Side-chain swaps in a minibinder against an Lcl C-terminal domain-containing protein

The target is an Lcl C-terminal domain-containing protein from Pseudomonadota: MKITQSLLLVAAISVGLFTATGANATLISALGGQVVNDTDLNVTWLANINLAATNTFGVSGIADGIQYPLQAGIMNLNTAQNWIGAMNAANYLGYHNWRLPTSDAACYGYNCAGSEMGHLFYNGLGGVAHQDLTTTHNDNYNLFQNFPSAYGSYWSSTVYAPAPSTELGFTFTGNYYVGFQDNFYNGASMYALAVRDGQVATVPVPAAAWLLGSGLLSLVGVALRKAA

The starting minibinder is: GPPEFSEEDKELIAEILEKIEEISKENNEPLTAKEIYDIAKEYVEDIEDEEIKKDIIEFVLKLAQSPRGAYDFIKFVKQ

Predicted complex (target, then binder):
Amino acid sequence: MKITQSLLLVAAISVGLFTATGANATLISALGGQVVNDTDLNVTWLANINLAATNTFGVSGIADGIQYPLQAGIMNLNTAQNWIGAMNAANYLGYHNWRLPTSDAACYGYNCAGSEMGHLFYNGLGGVAHQDLTTTHNDNYNLFQNFPSAYGSYWSSTVYAPAPSTELGFTFTGNYYVGFQDNFYNGASMYALAVRDGQVATVPVPAAAWLLGSGLLSLVGVALRKAA
Amino acid sequence: GPPEFSEEDKELIAEILEKIEEISKENNEPLTAKEIYDIAKEYVEDIEDEEIKKDIIEFVLKLAQSPRGAYDFIKFVKQ
């Protein structure tokens, strides 16, 4: 009787875990919520969209947020490149292939879903052009942390060829130009989000847990037949 | 949606962006976010509504860091 109740609880928990994990295959949280695998792009996003506000990796030129509106974590393009370099040198989260997101160099304006940040905004997070992502999003938004409450414009690694002293960027949040891919002066002060090629391997259910789970399900099946 | 600026506020924004561009040309380099903020803060100092001040400053910070955004907005206002 006690064993039968424990087997039913384990089977219910196991089914619930597998069902919940499989329900959101496009964006999958990993490493205890520190990263998000993007299965559409085959990349890994940092879940902390403003990590530089709390971890500069010793890079100077990152705003500390003391004076409004100079929010913590903003930096110019060169500093963003240095920050990525320092992150890789630190082997952050066990990886050294971090980079700034890439953009579709042929797209300018709203609806640039071919850019990595545009794809994340529109396809991944349920973003809508002209609408602040902090108020208009899908449930995948909750896999990420620290979206800016003001103009959340982010650097890409893609030069804007018509004006090569500028770099493409993308705006996730704020009151104006949300969902817009624009070019920005290299000396502008904007946020940086790290991404890497590939996905973080999810921890498979250990073989022992798989054997226990299948054995427990078999025992539950026998118990249910006897009860019936 | 975002709040719509009054015509008076649009003219103020264009004036701020023109000042920023003037300084940038004199210095032969773009202004930093801090420099842009310090200029915008002075221009909006007398506005009583703190939300309108914040909206104007944030809008200027966005546009002044993009060469195309500032130019297009100034031309739109001066039509």

Every structure and binding outcome here comes from computation, not from experiment.

The first design carries Y37E+S66G, and our model suggests that the pair greatly hinders recognition of the target compared with the starting binder, our initial reference. In the reference, binder Tyr37 rests against target Tyr68 and Pro69, while binder Ser66 hydrogen-bonds to target Asp182 and the backbone of Asn183. Glutamate replaces a ring with a charge, and glycine removes the serine hydroxyl. Either could be responsible, and the variant cannot be placed reliably on the target.

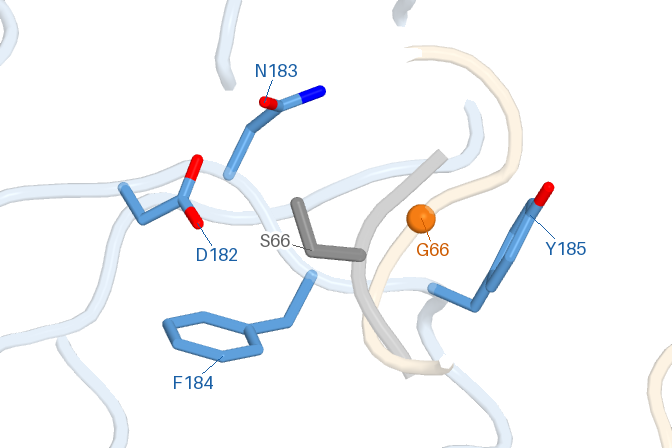
S66G, laid onto the reference pose near target Asp182, Asn183, Phe184 and Tyr185, with the old side chain gray, the new one orange and target residues blue. Each close-up shows one of several predicted models, with close polar atoms joined by dashes; some don't hold up in repeat predictions, and the text doesn't count them.

The binder bearing S66R alone is predicted to engage the target less tightly than the reference does. Arginine might seem a natural partner for target Asp182, but no dependable binding pose emerges. Serine sits close against target Asp182, Asn183 and Phe184, so a long side chain probably cannot reproduce its short-range hydrogen bonding.

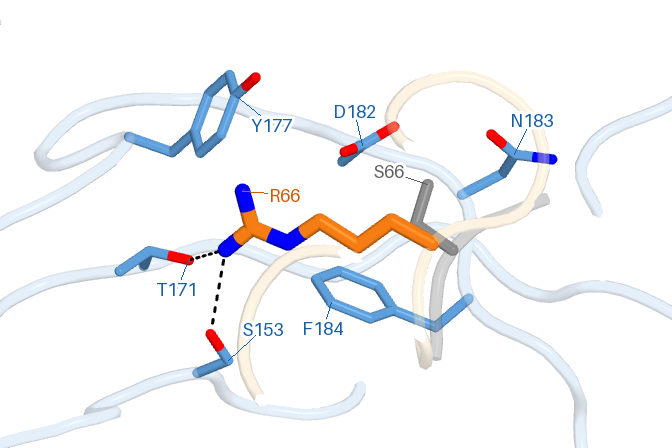
S66R, with target Tyr177, Asp182, Asn183 and Phe184.

Next comes P67S, and the computed verdict is neutral for binding. At the start of the binder's fourth helix, Pro67 touches target Thr166, Asn183 and Tyr185. Serine keeps the Tyr185 contact and forms hydrogen bonds with Asn183, but gives up Thr166, and binder Lys34 loses target Leu70. The polar gains may simply offset the lost packing. Proline stays.

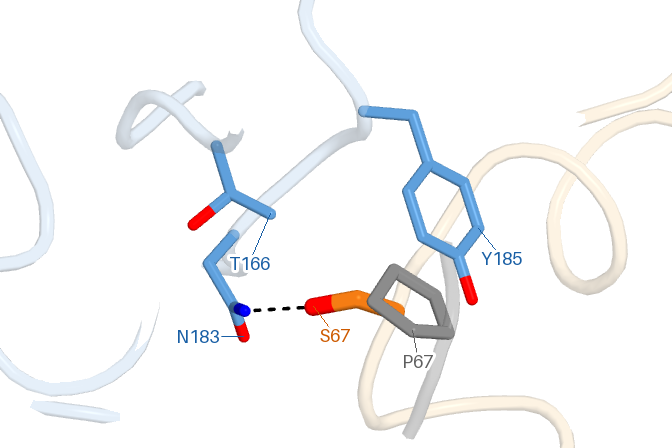
P67S, with target Thr166, Asn183 and Tyr185.

With L61Y+R68Q, the modelled outcome is a binder likely looser than the reference. Binder Leu61 lies against target Pro69, and binder Arg68 leans on target Tyr108 and hydrogen-bonds to Tyr160. Tyrosine may be too bulky for the first site, or glutamine too short for the second. The variant's placement is too uncertain to tell.

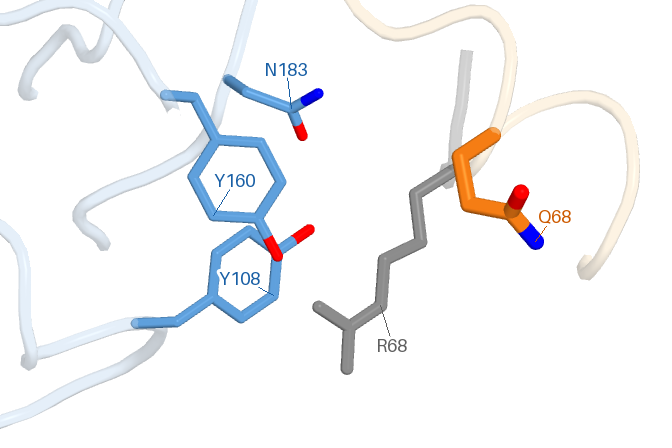
R68Q, laid onto the reference pose near target Tyr108, Tyr160 and Asn183.

Our model suggests that P30L leaves recognition of the target essentially unchanged. Pro30, in a binder loop, touches target Tyr185. Leucine does the same and also reaches Gly187, while binder Lys34 loses its contact with target Leu70. The longer reach brings no evident benefit, and the swap is not kept.

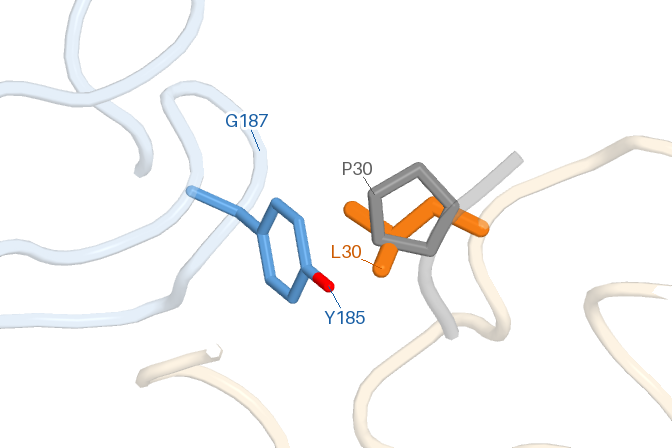
P30L, with target Tyr185 and Gly187.

The binder bearing F5Y is expected to engage the target about as tightly as the reference does. Both rings, in the binder's N-terminal loop, lie against target Tyr176. The added hydroxyl finds no hydrogen-bonding partner on the target, which may be why it makes little difference. Phenylalanine stays.

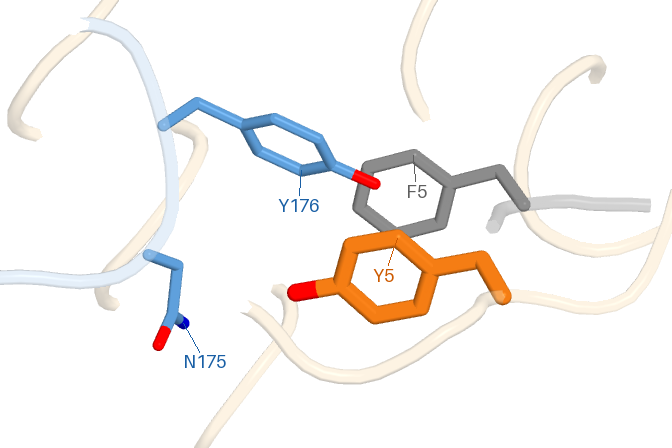
F5Y, with target Asn175 and Tyr176.

For P2T, the predicted verdict is neutral. Binder Pro2 nestles against target Asn175 and Tyr176, whereas threonine only grazes these residues and His130. Since weakening the contact costs so little, this tip of the binder probably contributes little. The reference stands.

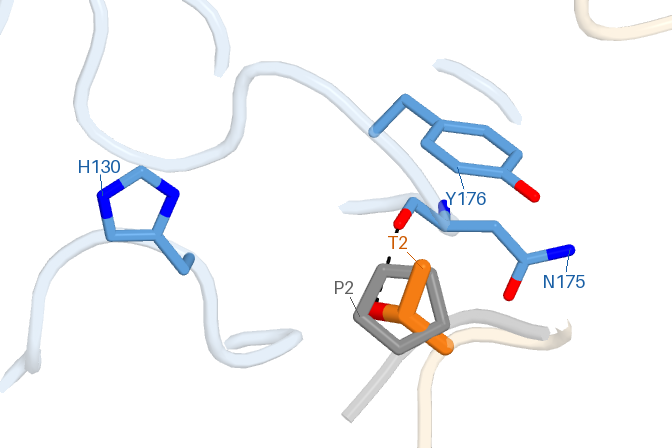
P2T, with target His130, Asn175 and Tyr176.

The design with L63F+R68M is computed to bind far more loosely than the reference. Binder Leu63 sits against target Tyr177, where phenylalanine could crowd the interface. Methionine at binder position 68 loses arginine's charge and its means of hydrogen-bonding to target Tyr160. No trustworthy pose is found. Both designs that replace Arg68 fare worse, which hints that it matters, but each includes a second swap.

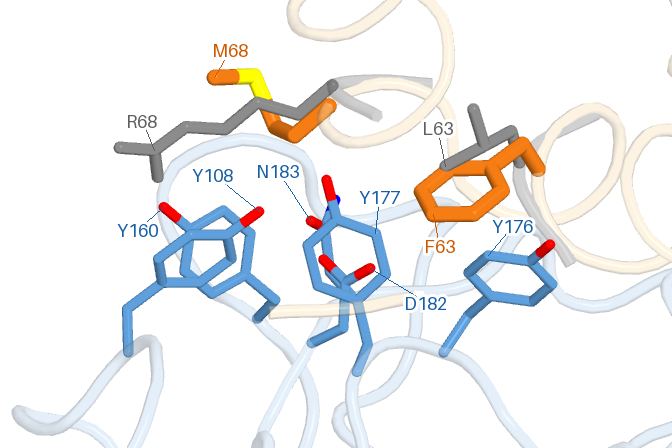
L63F+R68M, with target Tyr108, Tyr160, Tyr176 and Tyr177.

Our model suggests that P3Y+P30M has little effect on recognition of the target. Binder residue 3 hydrogen-bonds to target Tyr176 through its backbone, which tyrosine does just as proline did. Binder Met30 extends beyond target Tyr185 to Gly187 and Ala188, but as with leucine, the added contact appears to be worth little. Neither swap is carried forward.

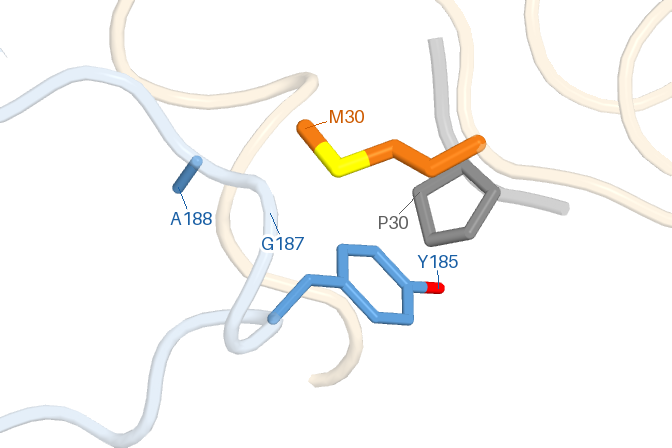
P30M, with target Tyr185, Gly187 and Ala188.

The binder bearing D55K+K62Y is predicted to engage the target more tightly than the reference does. Both swaps lie in the binder's third helix. Asp55 hydrogen-bonds to target Asn175, whereas Lys55 has no steady partner in this design. Binder Lys62 lies among target Tyr151, Tyr177 and Phe184 and forms a salt bridge with Asp182. Tyrosine keeps those aromatic neighbours and replaces the salt bridge with a hydrogen bond. Nearby, binder Ser66 loses its bond to the target's Asn183 backbone, and binder Pro67 loses target Thr166. A ring plausibly suits this aromatic pocket better than a flexible, charged chain, although neither swap is tested alone. This design becomes the reference.

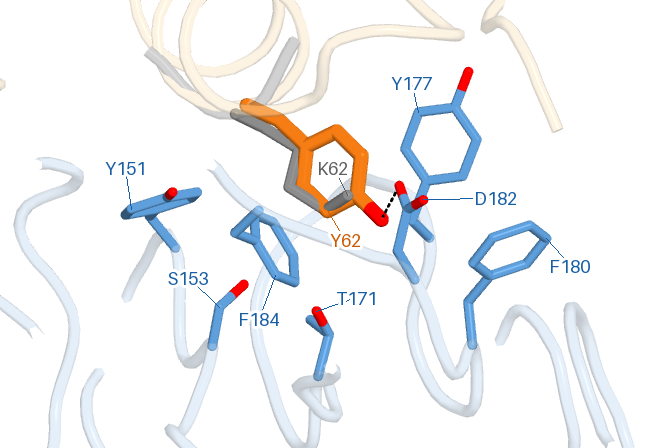
K62Y, with target Tyr151, Tyr177, Asp182 and Phe184.

On this new reference, Y62F receives a neutral verdict for predicted binding. Phenylalanine cannot hydrogen-bond to target Asp182 and also loses Phe184, but it keeps Tyr151 and Tyr177 and adds Thr171 and Asn175. Binder Ser66 and Pro67 regain the contacts just lost, while binder Leu63 loses target Tyr177. The hydroxyl seems dispensable when a ring occupies the pocket. Tyr62 is retained.

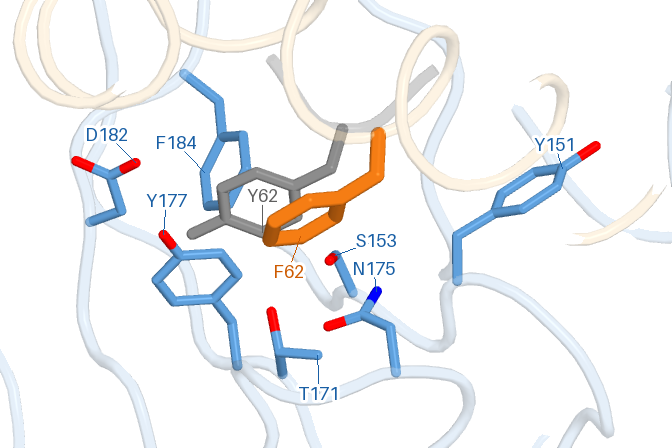
Y62F, with target Tyr151, Thr171, Asn175, Tyr177, Asp182 and Phe184.

With Q65E, the modelled outcome is a binder likely much looser than the reference. Binder Gln65 hydrogen-bonds to target Tyr151 and the backbone of Ser189, touches Ala188, and pairs backbone to backbone with Tyr185. Glutamate has nearly the same shape, but its side chain is charged and cannot donate a hydrogen bond. The variant has no reliable pose, and the likely inference is that this site needs the neutral amide.

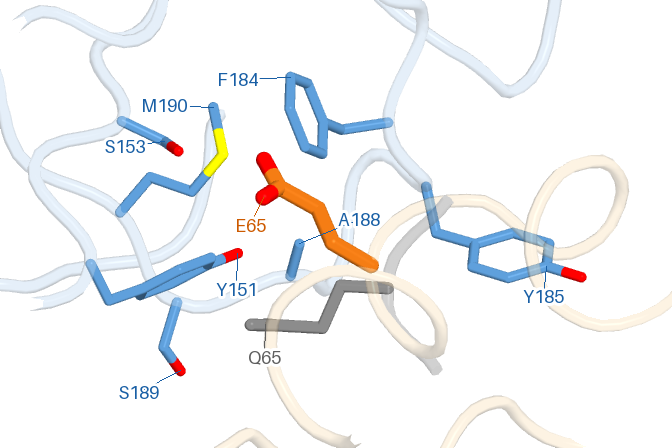
Q65E, laid onto the reference pose near target Tyr151, Tyr185, Ala188 and Ser189.

Our model suggests that F59I greatly enhances recognition of the target. Binder Phe59 touches target Tyr176 and Tyr177, while the smaller isoleucine touches only Tyr176. Contacts appear elsewhere, however, as binder Phe5, Ala33 and Lys54 meet target Tyr176, Leu70 and Tyr68, respectively. Removing the bulky ring may let the whole binder settle more closely. This design is the new reference.

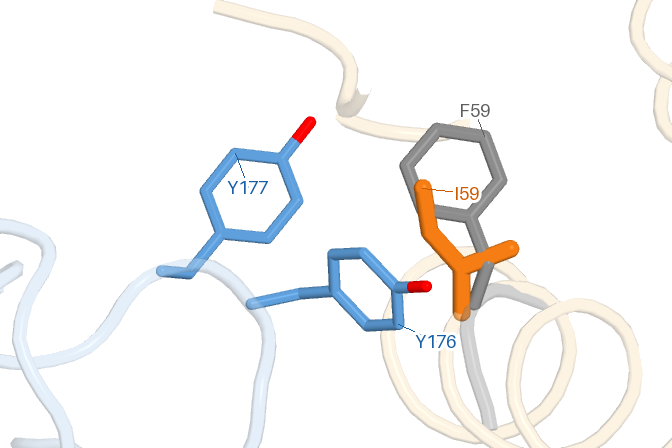
F59I, with target Tyr176 and Tyr177.

The binder bearing L61I is expected to engage the target more tightly than that reference does. Binder Leu61 now lies against target Leu70 and Tyr151. Isoleucine keeps both and adds Pro69, which binder Tyr37 relinquishes. The two side chains are equal in size, so the earlier branch point of isoleucine presumably fits this nonpolar patch better. The swap joins the reference.

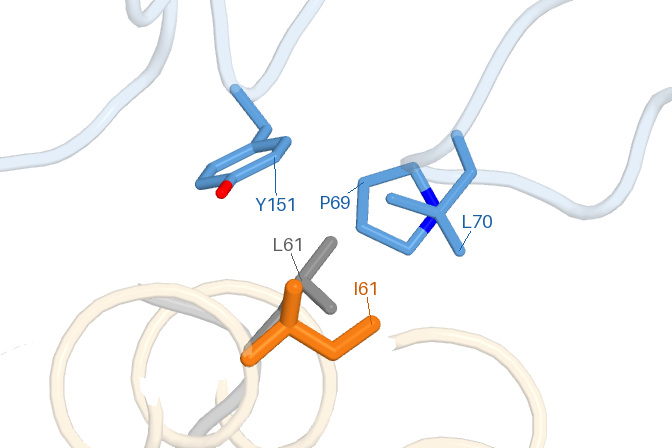
L61I, with target Pro69, Leu70 and Tyr151.

For G69S, the computed verdict is neutral. Binder Gly69, in the fourth helix, has no lasting contact with the target, while serine hydrogen-bonds to target Tyr108 and Asp182. Elsewhere, binder Tyr37 moves from target Gln67 to Pro69, and binder Glu58 and Ile59 gain target Tyr151 and Tyr177, but binder Ala33 and Lys54 lose target Leu70 and Tyr68. These changes may cancel, and new hydrogen bonds must also repay the cost of displacing water. Glycine stays.

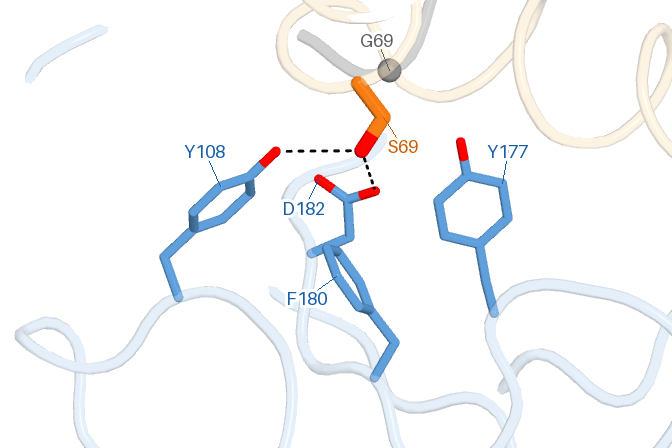
G69S, with target Tyr108, Tyr177, Phe180 and Asp182.

The best design overall carries D55K+F59I+L61I+K62Y, has a confidently modelled interface, and is predicted to bind far better than the starting binder: GPPEFSEEDKELIAEILEKIEEISKENNEPLTAKEIYDIAKEYVEDIEDEEIKKKIIEIVIYLAQSPRGAYDFIKFVKQ

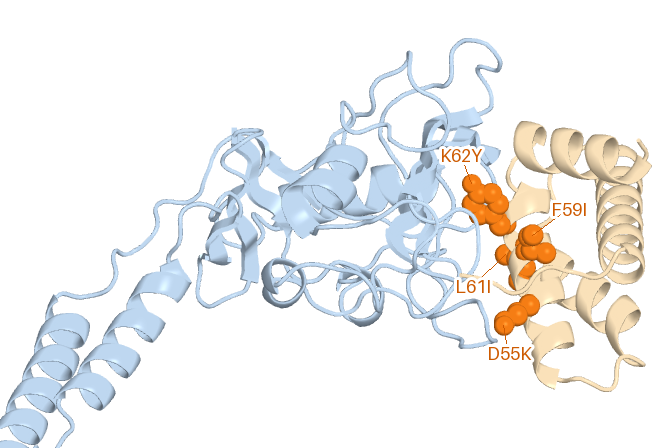
The whole final complex, with the target pale blue, the binder pale orange and the side chains that differ from the start as orange spheres.

Against this tyrosine-rich surface, the predictions favor a closely fitted third helix and the residues just after it. They favor isoleucine at binder position 59, against target Tyr176, and at 61, against target Pro69, Leu70 and Tyr151. At 62, either tyrosine or phenylalanine suits the site by target Tyr151 and Tyr177, though the advantage over lysine is seen only together with D55K. Binder position 65 does best with neutral glutamine, and 66 with a small serine bonded to target Asp182. Binder Glu58 hydrogen-bonds to target Tyr68, Tyr151 and Asn175 in the final model, but is never varied.

The predictions argue against glutamate at binder position 65, arginine at 66 and phenylalanine at 59. Keeping binder Tyr37, Leu63 and Arg68, and avoiding tyrosine at 61, is prudent, although that evidence comes only from paired swaps. Binder positions 2, 3, 5, 30, 67 and 69 tolerate the swaps tried without gaining from them. For this target, the predictions reward the fit of the central side chains more than extra contacts around the edge.